# Fitting a helical minibinder to RlmN

This site on RlmN, a dual-specificity RNA methyltransferase from Gammaproteobacteria, poses a problem of mixed chemistry. Arginines and lysines share the surface with acidic groups, amides, a methionine and aromatic rings. A binder has to cover these groups while making up for the water it strips from them. All structures and binding outcomes here come from computational prediction, and none from experiment.

The target sequence is: MNKKNLLSFNQNALNDFFVGLGEKPYRTKQIMQWIYKDHEFDFEKMLNFSKSLRDELSKVVCVELLRVVKQNFILDGVIKWVLALDKNNHIEMIYIPEKNRGTLCISSQVGCGLACTFCSTGMQGFNKNLTTAEIIAQVLIASRYLNSKTKRISNVVFMGMGEPLLNEHAVYNACDLLLDDLAFGLSRRKVTISTSGVVPAMLRMSERTPVSLAVSLHASDDHLRNELVPINQKYSLEELLKACKVYLQAGTQKRHILFEYVMLKGVNDSIEHANKLVKLLKGISAKINLIPFNSFEKTQYQTSSAQTIEKFQNILYHQGIRTMTRRTRGEDIGGACGQLAGKVLDKTKRTYDRRH

The starting binder, 84 residues long, is: MSEEKKKEIRERLRELQYKLDYVEEEVFDQEYIAKFVMKWKGKYYSEEEARKYLEQVVKNLIKSAEDLIEIIKELIEVIKEMLQ

This is the structural model for those sequences.
Amino acid sequence: MNKKNLLSFNQNALNDFFVGLGEKPYRTKQIMQWIYKDHEFDFEKMLNFSKSLRDELSKVVCVELLRVVKQNFILDGVIKWVLALDKNNHIEMIYIPEKNRGTLCISSQVGCGLACTFCSTGMQGFNKNLTTAEIIAQVLIASRYLNSKTKRISNVVFMGMGEPLLNEHAVYNACDLLLDDLAFGLSRRKVTISTSGVVPAMLRMSERTPVSLAVSLHASDDHLRNELVPINQKYSLEELLKACKVYLQAGTQKRHILFEYVMLKGVNDSIEHANKLVKLLKGISAKINLIPFNSFEKTQYQTSSAQTIEKFQNILYHQGIRTMTRRTRGEDIGGACGQLAGKVLDKTKRTYDRRH
Amino acid sequence: MSEEKKKEIRERLRELQYKLDYVEEEVFDQEYIAKFVMKWKGKYYSEEEARKYLEQVVKNLIKSAEDLIEIIKELIEVIKEMLQ
């Protein structure tokens, strides 16, 4: 019988688990201290539990991380991990240090079911959903390493492999642990779910978790978005923005949505596209990240020129939309978040080969 | 200290952390705006437009400083209660 991994259990699930063993709920605080604060995963070493309880836990549950296949150190302190889920399935996570923050970009699926034409992960197709344990293991592995280097994870973003809202239940349970003071204790402003627009799940998210929302928008009209982001054929821009408004109204505190817009030469980067984007986002508390396209093998797209990007950004900014151009802090070896999954091994190998 | 009082203090600290995160985001945004406007002054922004943006940046940073002072004052009160 395969043992359940305790890393899949949020605090409520741990409470129910211990009550089901005939134990009291205070055991949840004890086990979370061992796992998330002390990084101790061997039940036999958890000496505030009786020998009988430790033996019972060993029979029915485990605490297991993922095997680290590769850990690459990139310029400017960026760190990339490749982790094995099993013999055939690998995921990536990336740590991006900045002046005032350290962001961990984590994966929610092996592959991605959305088939976005500009994303190397979308070109691989979907293989499986991650469990909550596999999502949390990413954060534990990175946290243990970074703590030994006197560095911290201040932000976690679901911008790695996969569409998080196609794996929504595992992602919501992981968010519970990311926010829990007994586990990772991150502020709800510092945990972000990024989605291409799984509208029904966005509506459920608005009632289920207070974390931040980012939207992979990439186009300002349905005709173009149907091509670039195929889920738009199922949920139009009108439906997507309605769901965005529901999210913005659901909290008791002011918040915004981060819209991501990849800059594709001659595709979505015209003055007319910028003007449509302004009209589209009217009345929405929005910030925009413009992302210069990162070329990958067999892509049909090219990155917009610096001059085109600056014109596009200035149009948006003059119209009152806070807009940033995201720097590509790991581009030389494929360290850019959201573009690395699926192709990172091939891209990283070629990059290293050219550099040597 | 009672468990009920500890719970109250934890919630106050969580709320203070949320407010601090907001201030941090606003300061970063104002820094970016100032750098962006100065970079493009003379090309995308007239001298007058740049001055207006930078005046608003200063006003917003003053507000952020005021908010930070209030956060620190409340944090000191929480610490005094913990040491009671």

The binder lays its first helix and the following loop across the site. Each design is made from the best one so far, the incumbent, and compared with it.

## Along the first helix

The first design carries Tyr18Glu. The binder's Tyr18 lies against the target's Arg188, Arg189 and Gln253, with hydrogen bonds to Arg189 and Gln253. Predicted affinity increases, and this design becomes the incumbent. Glu18 keeps the same neighbours but forms salt bridges with the arginines. A negative charge probably suits this positive patch better than a neutral ring does.

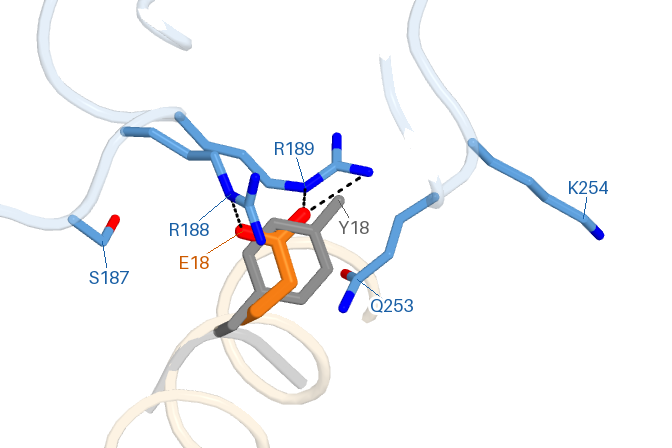
Tyr18Glu beside the target's Arg188, Arg189 and Gln253, with the old side chain in gray, the new one in orange and target residues in blue. These views use one predicted model apiece and draw its polar contacts as dashes; some don't hold up in repeat predictions, and the text doesn't count them.

Tyr32Phe removes the hydroxyl from a tyrosine that rests on the target's Tyr317 and Met324 and hydrogen-bonds to Gln313 and the backbone of Thr325. Predicted affinity decreases, so Tyr32 stays. Phenylalanine lies on Thr323 and Met324 without those bonds, and the binder's Glu26 loses its salt bridge to the target's Arg322. The hydroxyl seems to help anchor this part of the helix.

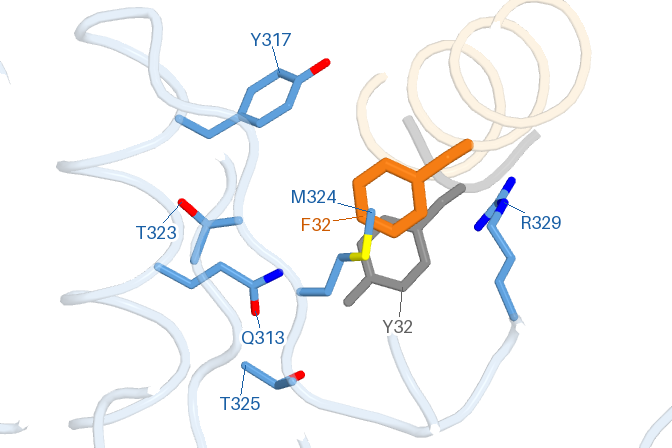
Tyr32Phe among the target's Gln313, Tyr317, Met324 and Thr325.

Next comes Asp29Phe + Trp40Tyr + Lys41Ala + Tyr53Glu. Asp29 forms salt bridges with the target's Lys287 and Arg322, and Trp40 leans on its Glu310. Lys41 has no steady partner, while Tyr53, on the second helix, grazes the target's Tyr317 and His318. The combination increases predicted affinity, and all four mutations are carried forward.

Phe29 now covers the target's Arg322 and Met324, Tyr40 hydrogen-bonds to its Glu310, and Glu53 does the same with its Tyr317. Ala41 makes no lasting contact. The binder's Glu25 also picks up Lys287, which may offset the lost aspartate. Better packing and new hydrogen bonds could both contribute, but this design cannot separate them.

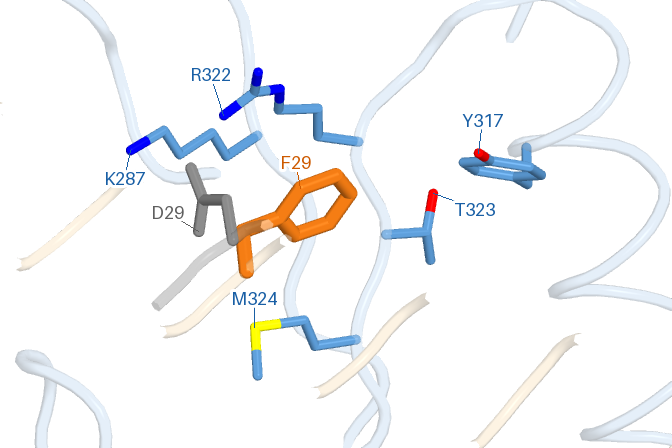
Asp29Phe with the target's Lys287, Arg322 and Met324.

Asp21Glu lengthens an acidic side chain that hydrogen-bonds to the target's Ser187 and touches Arg189. The result is a decrease in predicted affinity, and Asp21 is retained. Glutamate still reaches Ser187 but shifts onto Lys190, and the binder's Glu18 and Glu24 lose their salt bridges to Arg189 and Lys190, respectively. The charge is unchanged, so the extra length probably unsettles the neighbouring pairs.

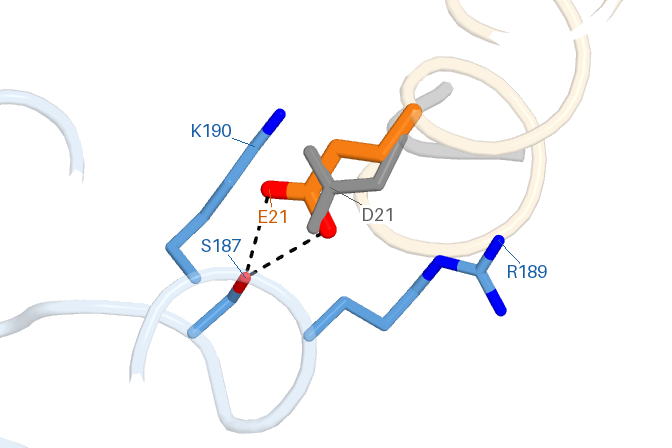
Asp21Glu next to the target's Ser187, Arg189 and Lys190.

## The loop and the helix face leading into it

In the binder's loop, Tyr44Asn replaces a ring that lies across the target's Glu310, Lys311 and Asn314. Predicted affinity decreases, and the incumbent stands. Asparagine only brushes Glu310 and Asn314, apparently too small to cover the same surface. The distant bridge from the binder's Glu18 to the target's Arg189 also disappears.

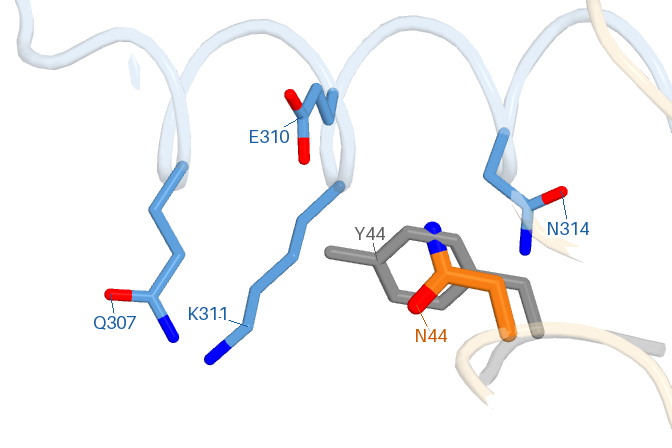
Tyr44Asn facing the target's Glu310, Lys311 and Asn314.

Glu24Lys + Phe29Trp + Phe36Tyr + Glu53Asp alters both helices. In the incumbent, Glu24 pairs with the target's Lys190, Phe29 covers its Arg322 and Met324, Phe36 meets its Gln313 and Asn314, and Glu53 bonds to its Tyr317. Predicted affinity decreases sharply, and the set is discarded.

Lys24 finds no steady partner, and Asp53 scarcely reaches Tyr317. Trp29 spreads onto the target's Lys287 and Thr323 as well, while Tyr36 sits on Gln313 and Tyr317. The binder's Tyr32 moves its hydrogen bond from the backbone of the target's Thr325 to that of Thr323. Charge reversal, shorter reach and added bulk are all plausible causes, and none can be singled out.

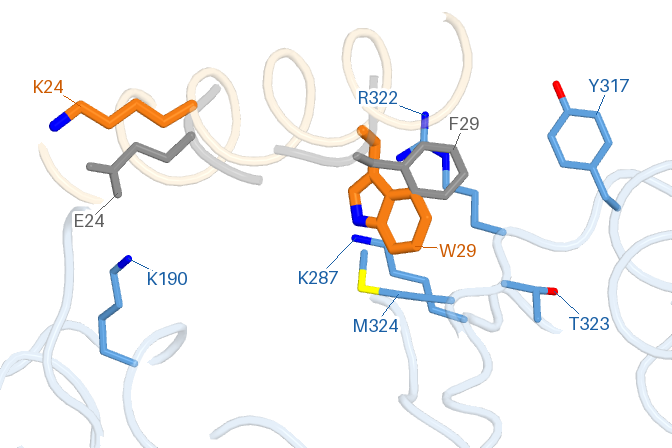
Phe29Trp and Glu24Lys with the target's Lys190, Lys287, Arg322 and Met324.

Phe29Val changes only the residue lying over the target's Arg322 and Met324. There is a large decrease in predicted affinity, so Phe29 remains. Valine touches Arg322 but misses Met324, and the binder's Tyr22 comes away from the target's Arg189. A flat ring can lie against both an arginine and a methionine, whereas valine probably offers neither that reach nor the charge of the original aspartate. It is also less comfortable in a helix than phenylalanine.

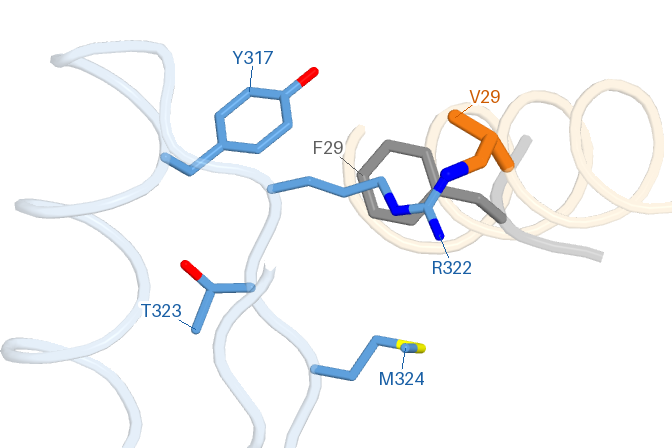
Phe29Val near the target's Arg322, Thr323 and Met324.

Glu18Gly + Glu24Asn + Phe28Leu + Tyr40Asp spans much of the first helix. Glu18 pairs with the target's Arg188 and Arg189, and Glu24 with its Lys190. Phe28 rests on its Met324, and Tyr40 bonds to its Glu310. Predicted affinity decreases steeply, and none of these mutations is kept. The binder can no longer be placed reliably, so there are no new contacts to interpret. Lost charge pairs, a glycine within the helix and an acid near Glu310 could each play a part.

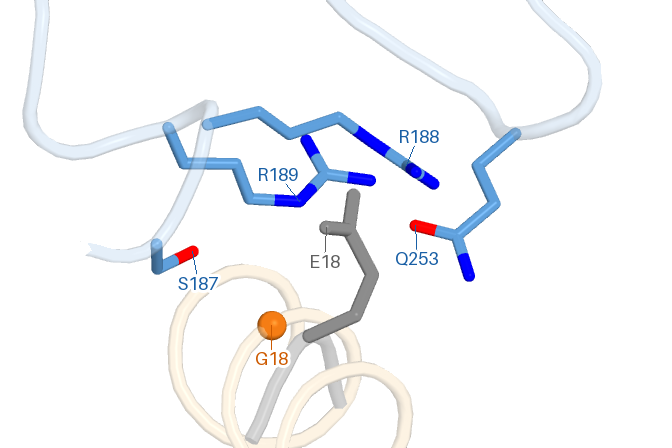
Glu18Gly with the target's Arg188, Arg189 and Gln253.

## Around the target's Tyr317 and His318

Tyr45Ile replaces a loop residue that hydrogen-bonds to the target's Asn314 and lies against His318. This mutation decreases predicted affinity and is dropped. Isoleucine settles on the target's Tyr317 instead, as do the binder's Phe36 and Val37, while the bridge from Glu18 to the target's Arg189 is lost. A branched aliphatic group may be a poor substitute for a ring beside His318.

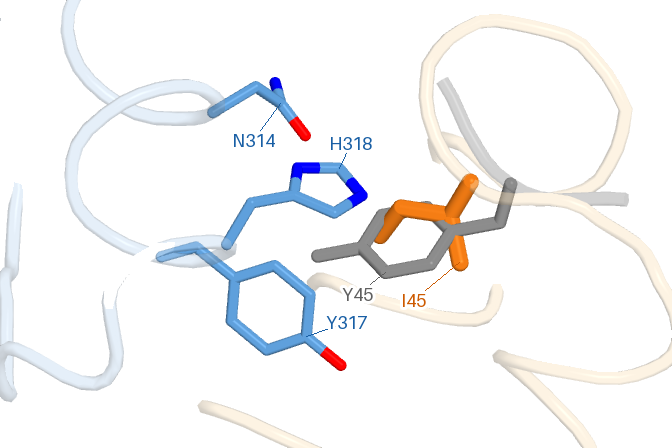
Tyr45Ile beside the target's Asn314, Tyr317 and His318.

Tyr45Phe starts from the same tyrosine, with its contacts to Asn314 and His318. Here predicted affinity increases, giving a new incumbent. Phe45 gives up the hydrogen bond but lies against both Tyr317 and His318, and the binder's Phe36 also gains Tyr317. Taken with the isoleucine result, this suggests that the ring is what matters at position 45. The same substitution lowers predicted affinity at position 32, so each hydroxyl must be judged in its own surroundings.

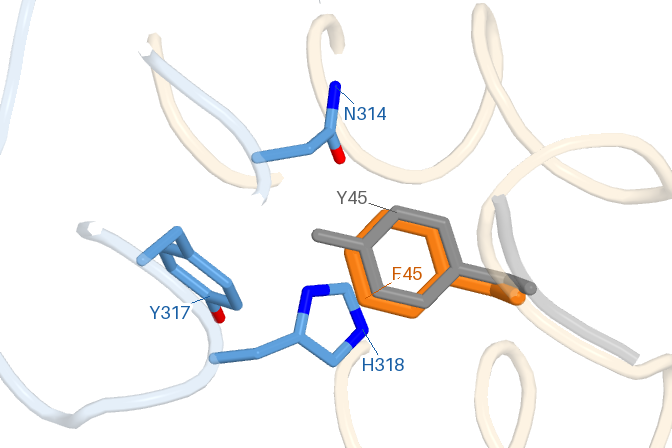
Tyr45Phe beside the target's Asn314, Tyr317 and His318.

Ile33Arg puts a long, charged side chain where isoleucine touches the target's Tyr317. Predicted affinity is essentially unchanged, and Ile33 stays. Arginine preserves the contact and adds a hydrogen bond to Tyr317. The cost of restraining and partly dehydrating it may cancel that benefit.

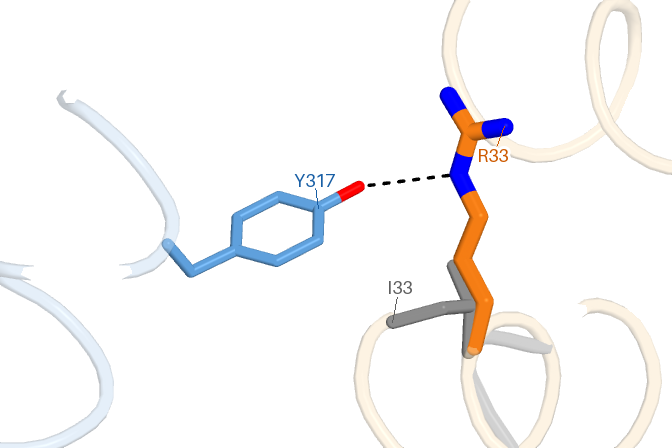
Ile33Arg against the target's Tyr317.

## Polar side chains of the first helix

Glu15Leu changes a residue that hydrogen-bonds to the target's Gln253 in the starting design but has no steady contact in the incumbent. Predicted affinity holds level, and the mutation is not adopted. Leucine merely skims Gln253, and the binder's Glu18 lies less closely against the target's Arg189. Position 15 probably contributes little in this arrangement.

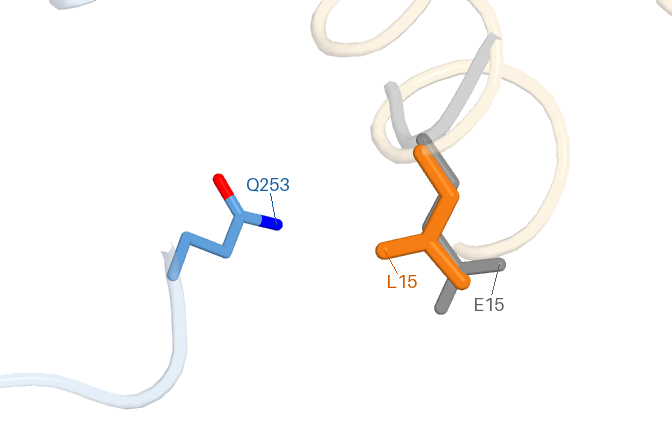
Glu15Leu near the target's Gln253.

Tyr22Gln swaps a ring resting on the target's Arg189 for an amide. No clear change in predicted affinity follows, so Tyr22 is kept. Glutamine lies against the same arginine, which suggests that this contact does not require an aromatic group.

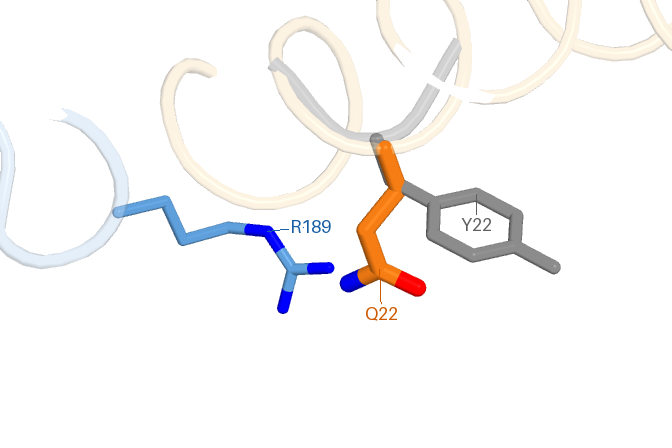
Tyr22Gln alongside the target's Arg189.

Gln30Gly removes a side chain that only grazes the target's Arg322. Predicted affinity stays about the same, and the incumbent is retained. Glycine makes no steady contact, but there is presumably little interaction to lose.

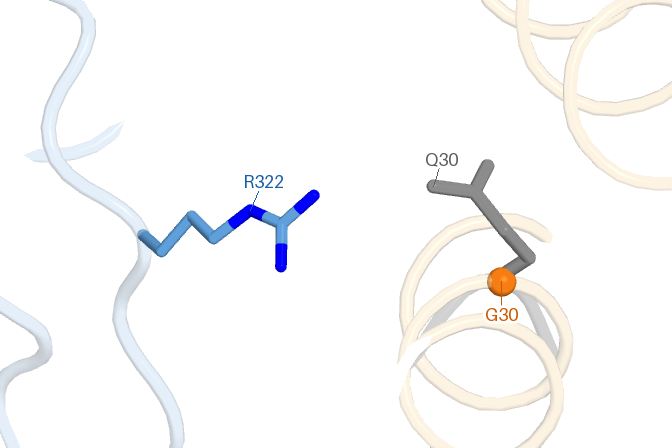
Gln30Gly with the target's Arg322.

Tyr40Asn shrinks a residue that leans on the target's Glu310 and hydrogen-bonds to it. The design matches the incumbent in predicted affinity, more or less, and does not replace it. Asparagine bonds to the target's Asn314 instead, so one polar interaction may compensate for another.

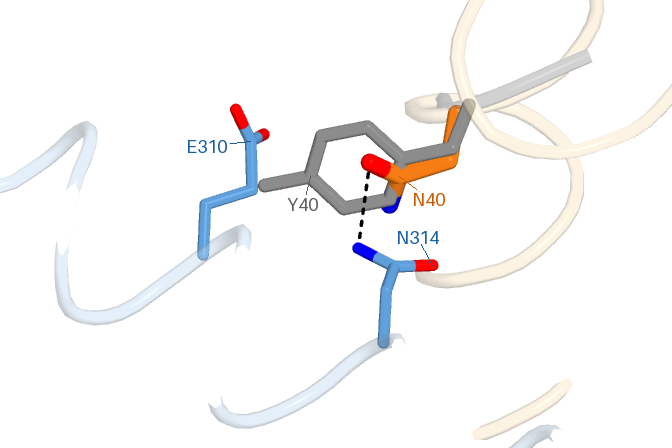
Tyr40Asn with the target's Glu310 and Asn314.

Glu31Gly takes away an acid in marginal contact with the target's Lys99. Predicted affinity hardly moves, and Glu31 remains. Glycine has no stable partner on the target. The opposite charges are probably too loosely associated to add much.

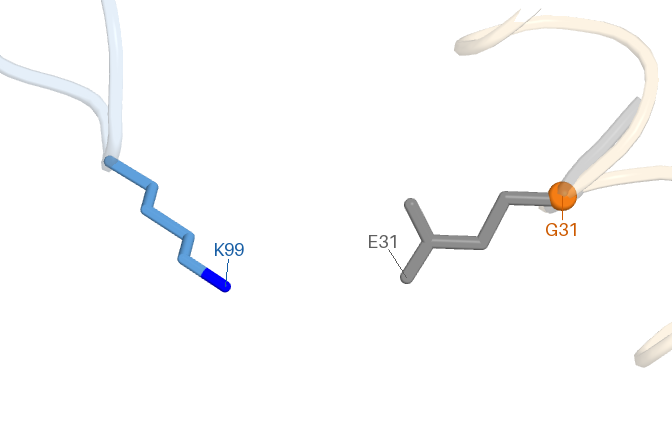
Glu31Gly near the target's Lys99.

## The whole interface

The best design carries Tyr18Glu + Asp29Phe + Trp40Tyr + Lys41Ala + Tyr45Phe + Tyr53Glu. Its predicted affinity is far higher than that of the starting binder, and its interface is modelled with confidence.

Its sequence is: MSEEKKKEIRERLRELQEKLDYVEEEVFFQEYIAKFVMKYAGKYFSEEEARKELEQVVKNLIKSAEDLIEIIKELIEVIKEMLQ

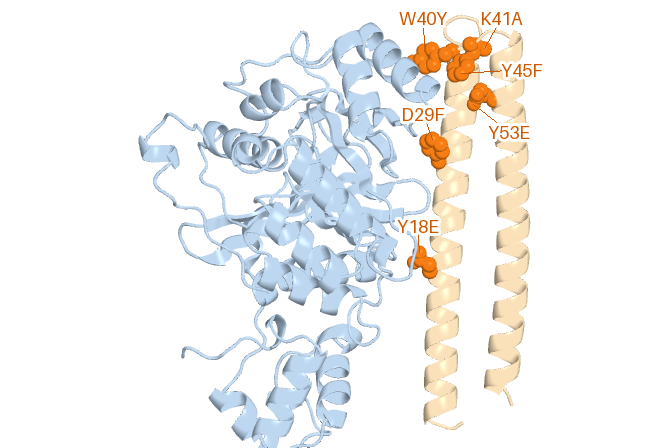
The final complex, with the target in pale blue, the binder in pale orange and side chains that differ from the start as orange spheres.

The predictions favor a binder that presents acids to the target's basic patch. Glutamate at binder position 18 pairs with Arg188 and Arg189, and position 21 prefers aspartate to the longer glutamate. The binder's Glu24, Glu25 and Glu26 extend this network to the target's Lys190, Lys287 and Arg322, although none is tested alone.

Farther along, the predictions favor rings: phenylalanine at 29 over the target's Arg322 and Met324, tyrosine at 32 bonding to Gln313 and the Thr325 backbone, tyrosine at 44 across Glu310, Lys311 and Asn314, and phenylalanine at 45 against Tyr317 and His318. Binder positions 15, 22, 30, 31, 33 and 40 each tolerate the single substitution tried.

The changes to avoid are trading the rings at 29, 44 or 45 for smaller side chains, removing the hydroxyl at 32 and lengthening the acid at 21. Removing or reversing the charges that face the basic patch also looks risky for predicted affinity, though that evidence comes from combined mutations.